Designing a minibinder against a bacterial YhcH/YjgK/YiaL family protein

Target sequence: MIIDSLENSKLYEALHPGFQKAFRFIREFHQNEKEDGRYEIDGNDVYALVQSYTTLPSDQCKWESHDKYIDIQYIVRGKEIIGYAPRNTLVSSTGYNAEKDITFYENQAGTDIRLTDGMYAILYPWDGHKPKCIYDEASNIKKIVVKVKL

Starting binder, 83 residues: GDDDDFDIEVELELDDGVDEDDIEIEATADAADDFVMIKMKVNGKEMAQMVDDDDEEEAERYARAFFRYLGIKVRVRIRLRRR

Folding the sequences together gives this model.
Amino acid sequence: MIIDSLENSKLYEALHPGFQKAFRFIREFHQNEKEDGRYEIDGNDVYALVQSYTTLPSDQCKWESHDKYIDIQYIVRGKEIIGYAPRNTLVSSTGYNAEKDITFYENQAGTDIRLTDGMYAILYPWDGHKPKCIYDEASNIKKIVVKVKL
Amino acid sequence: GDDDDFDIEVELELDDGVDEDDIEIEATADAADDFVMIKMKVNGKEMAQMVDDDDEEEAERYARAFFRYLGIKVRVRIRLRRR
């Protein structure tokens, strides 16, 4: 797992060819914001989901992991907690859904990662995460999730 | 696309003292692979969230959080219908 801000993104671009494309999309988004929706960056290898939502109480959020894609979860504006735990410490509740590339887990305590404007988390398949959680008060979030095929 | 594949119904049950005429709401649901992008605009404020295409309960959860954040006291139900 990597937690950092957009100005440092070049440090990580050598880790995967899709990361350069992901951070380019994010930088360009700040120059000309797009509507919420799905955007292809490099076919199915790299795509973005632009989303807006209000954060939820932690007990209404779900632990998840992905097997085929790396998540770059970037906060355009707002404040949220992403819960973190190594996936091997989580108890599966649904098994792996190959069509949606997702596994859900039973709710449990983890490490609270605080994200706000201009910050991101890079979440690999072994990084269990619980996104969309309230930090101190409900926040309306604009988020970009870039999916990068492993 | 823009022209398919879901109808969305948003049903509001208003609390006492809430005037229906004070609530302007628009909602759309658009297919996106194995998900549905739900967009809702309430009194000029917007949300958009991807949910599973048959997960009305998830959609309702986000809608309730949105109305609560806006300070509008309603009970909300979401129905999604694939065409």
């Amino acid at each position: 797992m990597i937690i950092d801000s957009l100005e440092n993104s070049k440090l990580y671009e050598a880790l995967h060819p899709g990361f350069q494309k992901a951070f380019r999309f994010i930088r360009e988004f700040h120059q000309n914001e797009k509507e919420d929706g799905r955007y292809e960056i490099d076919g199915n290898d790299v795509y973005a989901l632009v989303q807006s939502y209000t954060t939820l109480p932690s007990d209404q959020c779900k632990w998840e992991s992905h097997d085929k894609y790396i998540d770059i979860q970037y906060i355009v504006r707002g404040k949220e907690i992403i819960g973190y735990a190594p996936r091997n410490t989580l108890v599966s509740s649904t098994g792996y859904n190959a069509e949606k590339d997702i596994t859900f887990y039973e709710n449990q305590a983890g490490t609270d990662i605080r994200l706000t404007d201009g910050m991101y988390a890079i979440l690999y398949p072994w990084d269990g995460h619980k996104p969309k959680c309230i930090y101190d008060e409900a926040s309306n979030i604009k988020k970009i999730v870039v999916k990068v095929k492993l | 696309g823009d022209d398919d594949d879901f109808d969305i119904e948003v049903e509001l049950e208003l609390d006492d003292g809430v005037d229906e005429d004070d609530i302007e709401i628009e909602a759309t649901a658009d297919a996106a692979d194995d998900f549905v992008m739900i967009k809702m605009k309430v009194n000029g404020k917007e949300m958009a969230q991807m949910v599973d295409d048959d997960d009305e309960e998830e959609a309702e959860r986000y809608a309730r959080a949105f109305f609560r954040y806006l300070g509008i006291k309603v009970r909300v139900r979401i129905r999604l219908r694939r065409r």

The site on the target includes a strand running through Gln51, Ser52, Tyr53 and Thr54. Around it are charged residues, such as Asp36, Arg38, Lys62, Glu99, Lys100 and Lys132, and the hydrophobic Leu49, Leu56 and Ile102.

All structures and binding outcomes here are computed, not measured in an experiment. Each mutant is compared with the baseline, the best design so far. The first baseline is the starting binder, which the model cannot place reliably on the target.

1. Problem: What does Q49P, in a binder loop, do? Solution: The mutant is predicted to bind far better and becomes the baseline. The binder now has a defined position, although Pro49 only brushes target Gln51, Ser52 and Tyr53. Proline restricts the backbone, so the gain may come from shaping the loop.

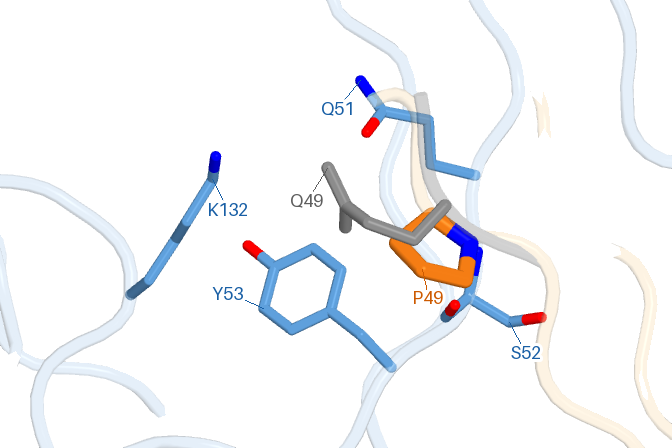
Q49P beside target Gln51, Ser52 and Tyr53, with the old side chain gray, the new one orange and target residues blue. Each close-up shows one of several predicted models, with close polar atoms joined by dashes; some don't hold up in repeat predictions, and the text doesn't count them.

2. Problem: What about D21A in a loop, I25L in strand 2 and Y62H in helix 1? Solution: The predicted effect is strongly negative, and the baseline stays. Binder Tyr62 rests against target Tyr53 and Lys132 and hydrogen-bonds to the lysine, whereas His62 meets target Leu56 instead. Positions 21 and 25 make no lasting contact, so suspicion falls on the histidine.

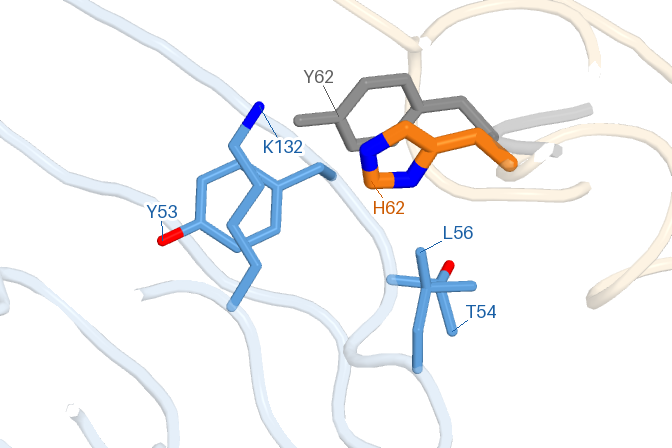
Y62H with target Tyr53, Leu56 and Lys132.

3. Problem: How do D34E in a loop and E46K in strand 4 fare? Solution: By the model, this mutant is much less likely to bind and is dropped. In the baseline, binder Asp34 lies against target Lys100, near the like-charged Glu99, and binder Glu46 grazes target Ser52 and Asn140. The mutant has no reliable placement, and either the longer acid or the charge reversal could be responsible.

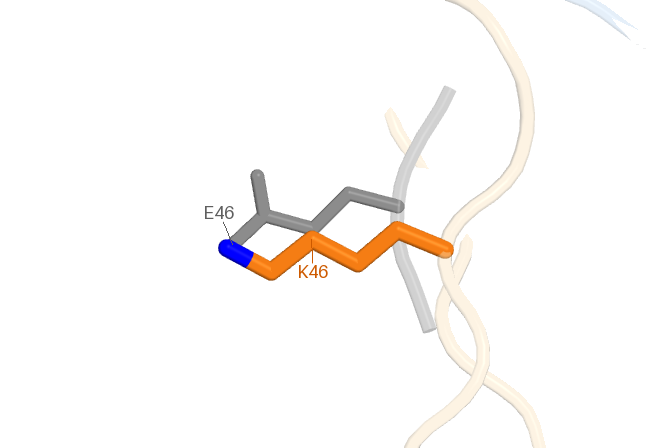
E46K, laid onto the baseline's pose.

4. Problem: What follows from A48F in strand 4 with the loop replacements D33G and P49Q? Solution: The mutant is inferior by the score and is not kept. Gly33 gives up the aspartate's salt bridge to target Arg38. The binder shifts, and the bulky Phe48 pairs its backbone with target Thr54, where Ala48 pairs with target Ser52. The proline is gone too, so the cause cannot be singled out.

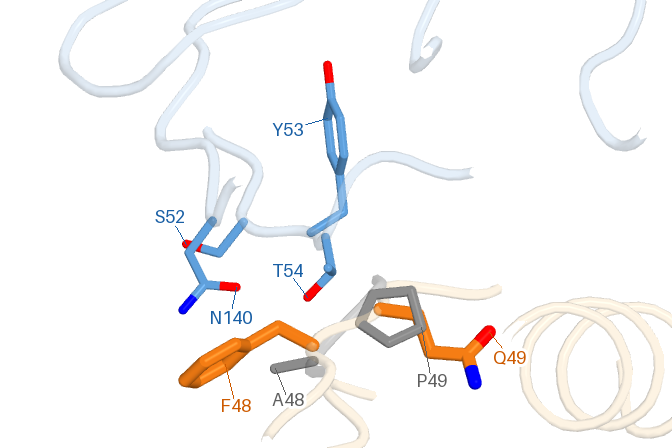
A48F and P49Q near target Ser52, Tyr53 and Thr54, with the old binder laid onto the new pose.

5. Problem: What does Y62H do alone? Solution: It is expected to reduce affinity sharply, so Tyr62 stays. The model can no longer settle on a binding position. In this baseline, the smaller ring apparently cannot stand in for tyrosine against target Tyr53 and Lys132.

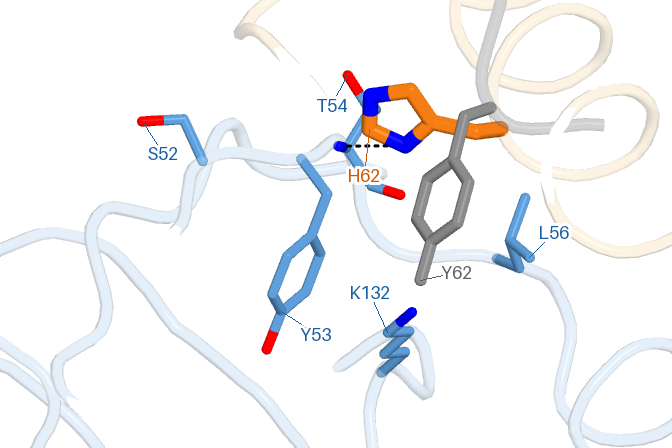
Y62H with target Tyr53, Thr54 and Lys132.

6. Problem: How does strand 3 respond to F35E and K39S? Solution: The mutant is predicted to bind far worse and is set aside. Binder Phe35 and Lys39 only lightly touch target Lys100 and Asp36, respectively, yet replacing them leaves the docking uncertain. Such faint contacts do not explain the loss.

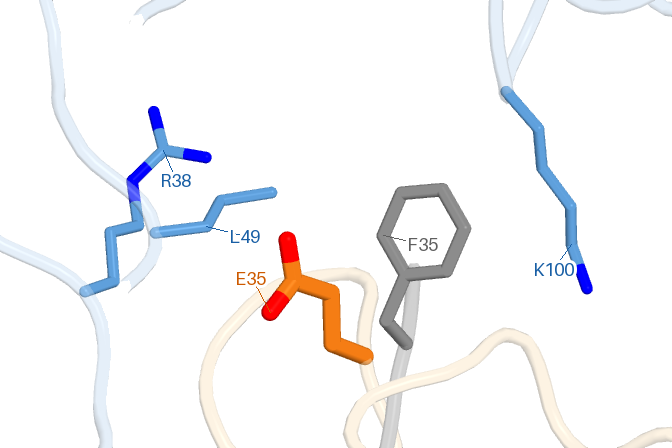
F35E with target Arg38, Leu49 and Lys100.

7. Problem: What happens with P49A in the binder loop? Solution: Binding becomes far less likely, by the model, and Pro49 remains. Its light contact with target Gln51 through Tyr53 gives way to an unresolved placement. Alanine, like glutamine, lacks proline's ring, which supports the idea that backbone restraint matters here.

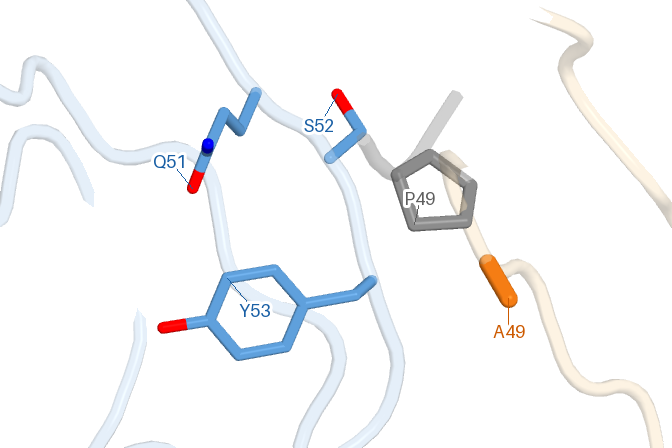
P49A with target Gln51, Ser52 and Tyr53.

8. Problem: What comes of pairing D34E with Y62A? Solution: Predicted binding is about unchanged, and the baseline holds. Ala62 loses the tyrosine's contacts, but Glu34 adds a backbone hydrogen bond with target Lys100. Binder Asp55 also gains a salt bridge to target Lys62, and binder Ala65 reaches target Leu56. These gains may compensate, so tyrosine is not indispensable.

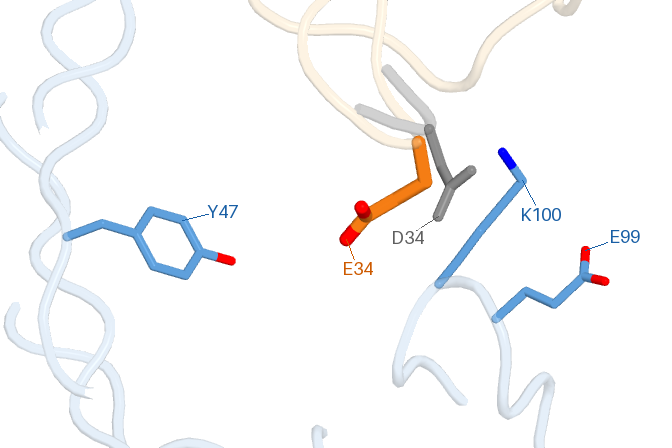
D34E with target Tyr47, Glu99 and Lys100.

9. Problem: And A32V, in strand 2, together with Y62H? Solution: The predicted effect is positive, and both replacements enter the baseline. Val32 reaches target Arg38, which alanine does not. His62 keeps the tyrosine's contacts with target Tyr53 and Lys132, hydrogen bond included, and adds Leu56. Binder Met50 gains a backbone hydrogen bond to target Lys132, and binder Asp55 pairs with target Lys62. Since Y62H alone does badly, valine appears to change how well histidine fits.

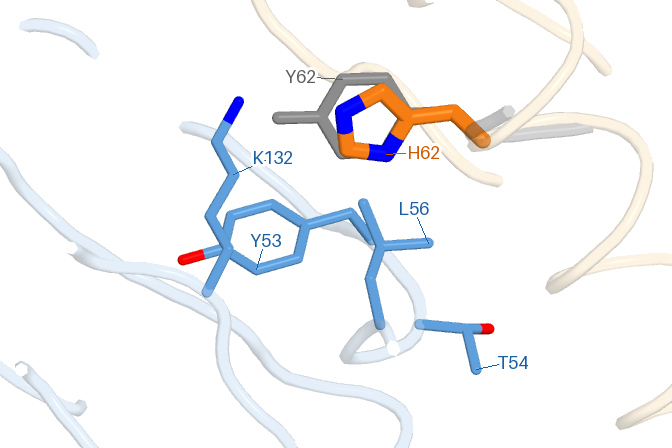
Y62H among target Tyr53, Thr54, Leu56 and Lys132.

10. Problem: What does Y69F in helix 1 change? Solution: The mutant is about level by the score and is not adopted. Both rings lie against target Thr54, Ser139 and Asn140, and phenylalanine adds Ala138. The hydroxyl seems to matter little in this baseline.

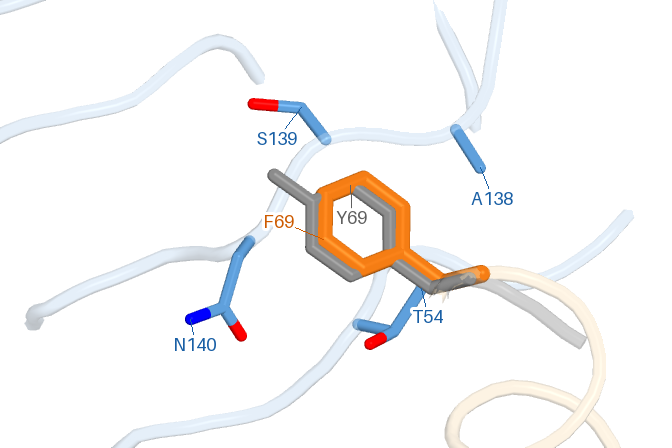
Y69F with target Thr54, Ala138, Ser139 and Asn140.

11. Problem: How do E46K in strand 4, M50F in a loop and A65G in helix 1 combine? Solution: They are expected to reduce affinity greatly and are discarded. In the baseline, binder Met50 nestles against target Gln51 and binder Ala65 against target Thr54, but the mutant finds no convincing position. Reversed charge, a bulky ring or a helix loosened by glycine could each contribute.

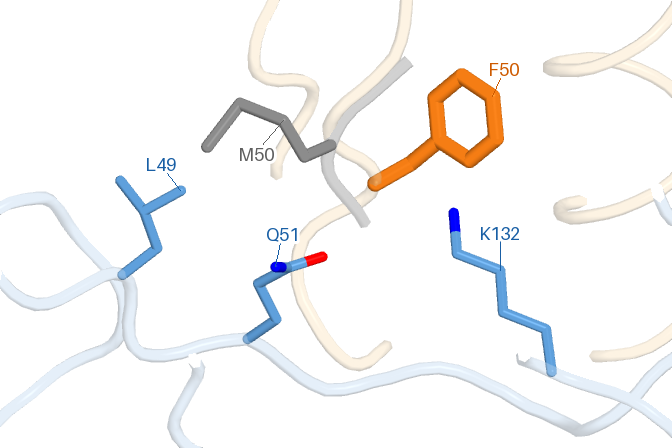
M50F, laid onto the baseline's pose, with target Leu49, Gln51 and Lys132.

12. Problem: What is the effect of M37H in strand 3? Solution: The mutant is far inferior by the score, so Met37 stays. Methionine covers target Asp36 and Gly37, while histidine touches only Asp36. Hydrogen bonds from binder Lys39 to target Asp36 and from binder Met50 to target Lys132 also disappear. A flexible, nonpolar chain probably fits this surface better than a polar ring.

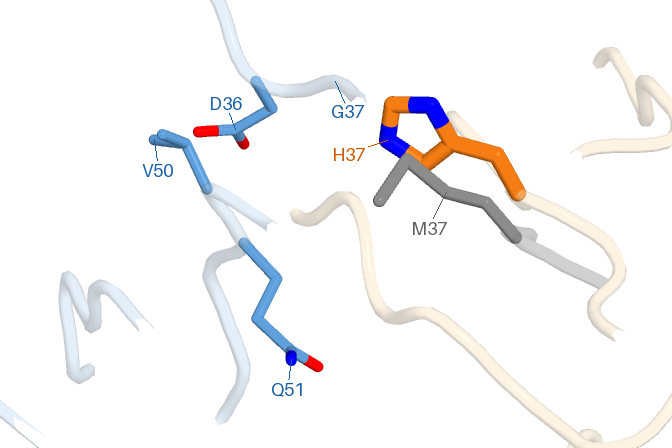
M37H with target Asp36 and Gly37.

13. Problem: What about I25L in strand 2 with the loop replacements D34G and M50V? Solution: This mutant is predicted to bind better and becomes the baseline. Gly34 removes an acid beside target Glu99, perhaps easing repulsion. Val50 preserves methionine's backbone hydrogen bonds to target Gln51 and Lys132, and Leu25 stays out of the interface. Binder Val32 moves from target Arg38 to the hydrophobic Leu49, and binder Pro49 settles against target Tyr53. No single replacement can take the credit.

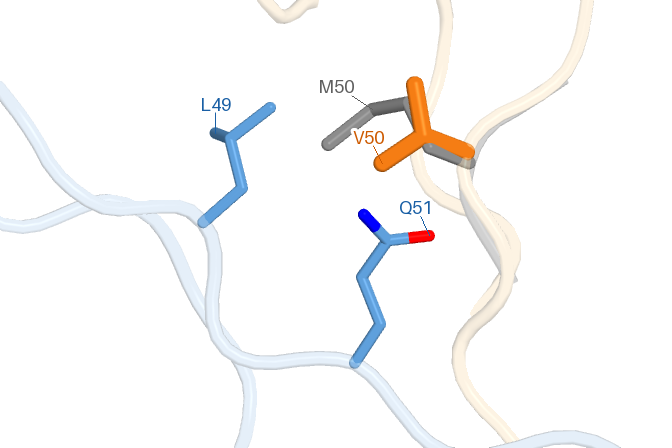
M50V with target Leu49 and Gln51.

14. Problem: What do K39N in strand 3 and D55F in a loop bring? Solution: Their predicted effect is strongly negative, and neither is kept. Binder Lys39 hydrogen-bonds to the backbone of target Asp36, and binder Asp55 forms a salt bridge with target Lys62. The mutant cannot be placed reliably, perhaps because asparagine is too short or because phenylalanine has no charge.

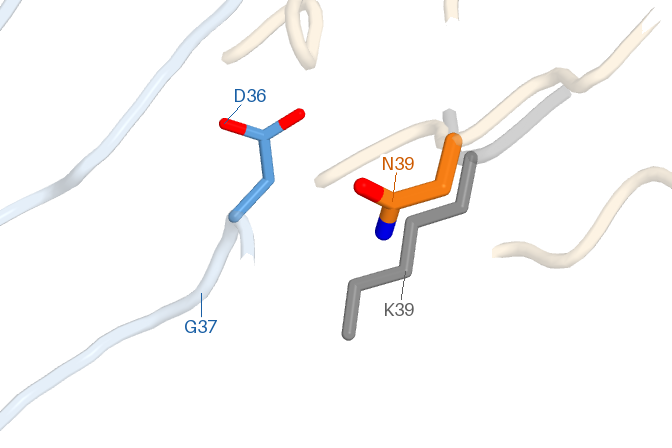
K39N, laid onto the baseline's pose, with target Asp36 and Gly37.

15. Problem: How does Y69F fare on the current baseline? Solution: It is predicted to bind far worse, so Tyr69 remains. Tyrosine lies against target Thr54 and Asn140, while the mutant has no dependable placement. The contacts do not explain the difference from mutant 10, but a replacement's effect evidently depends on the surrounding sequence.

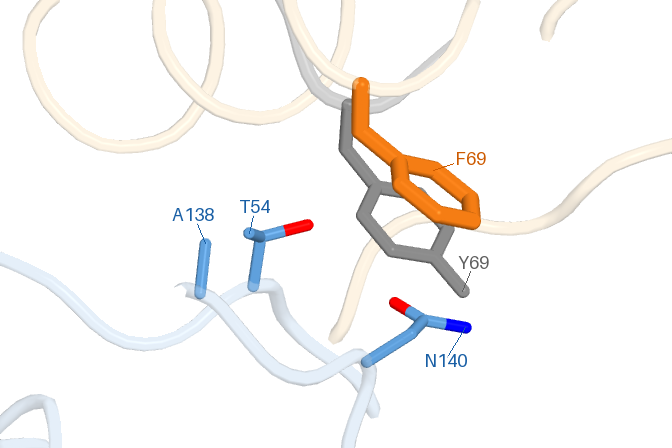
Y69F, laid onto the baseline's pose, with target Thr54, Ala138 and Asn140.

16. Problem: What results from F35H in strand 3 and F66Y in helix 1? Solution: The model finds this mutant much less likely to bind, and it is dropped. Phe35 presses against target Lys100 and Ile102, whereas His35 merely skims target Arg38. Either ring at binder position 66 just grazes target Thr54, so lost hydrophobic packing at position 35 is the likelier cause.

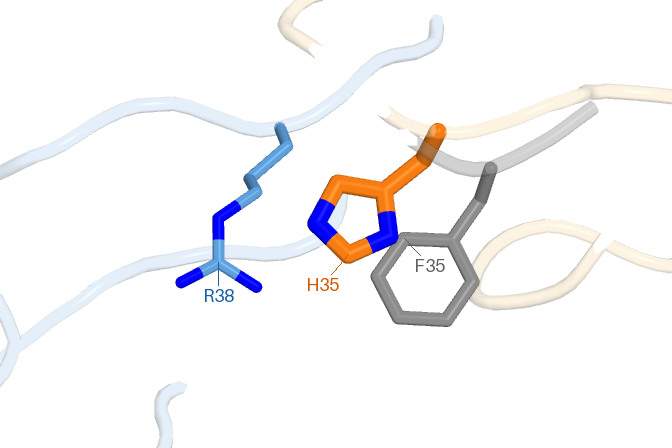
F35H near target Arg38, with the old binder laid onto the new pose.

The best design is mutant 13, which carries I25L, A32V, D34G, Q49P, M50V and Y62H. It is predicted to bind far better than the start, with a confidently modelled interface.

Final sequence: GDDDDFDIEVELELDDGVDEDDIELEATADAVDGFVMIKMKVNGKEMAPVVDDDDEEEAERHARAFFRYLGIKVRVRIRLRRR

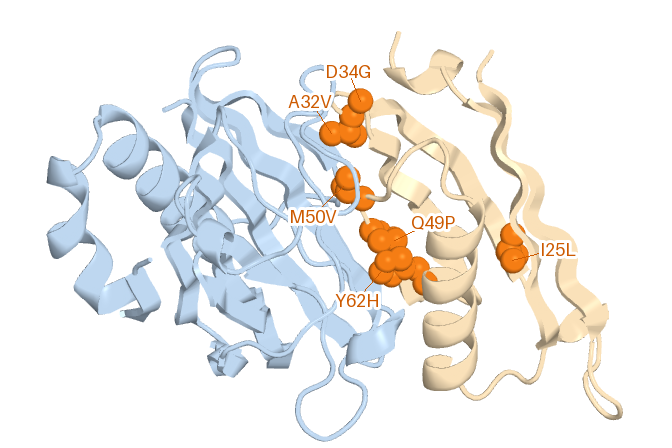
The final complex, with the target pale blue, the binder pale orange and side chains that differ from the start as orange spheres.

Against this target, the predictions favor a binder that follows the target's Gln51 to Thr54 strand. Binder Ala48 and Val50 supply backbone hydrogen bonds, with a rigid Pro49 between them. Nonpolar side chains suit the neighbouring surface: binder Val32 on target Leu49, Phe35 on target Lys100 and Ile102, and Met37 on target Gly37. The binder's helix adds a small Ala65 and an aromatic Tyr69 on target Thr54, and His62 on target Leu56 and Lys132.

The favored design also matches the target's charges. Binder Asp33 pairs with target Arg38, binder Asp52 and Asp53 with target Lys100, and binder Asp55 and Glu58 with target Lys62, while the long binder Lys39 reaches the backbone of target Asp36.

The predictions argue against replacing the binder's Pro49, putting histidine at 37, using His62 without Val32, or removing the Tyr69 hydroxyl from the final design. Polar residues at 35, lysine at 46 and shorter side chains at 39 also look unfavorable, though each appears only alongside other replacements.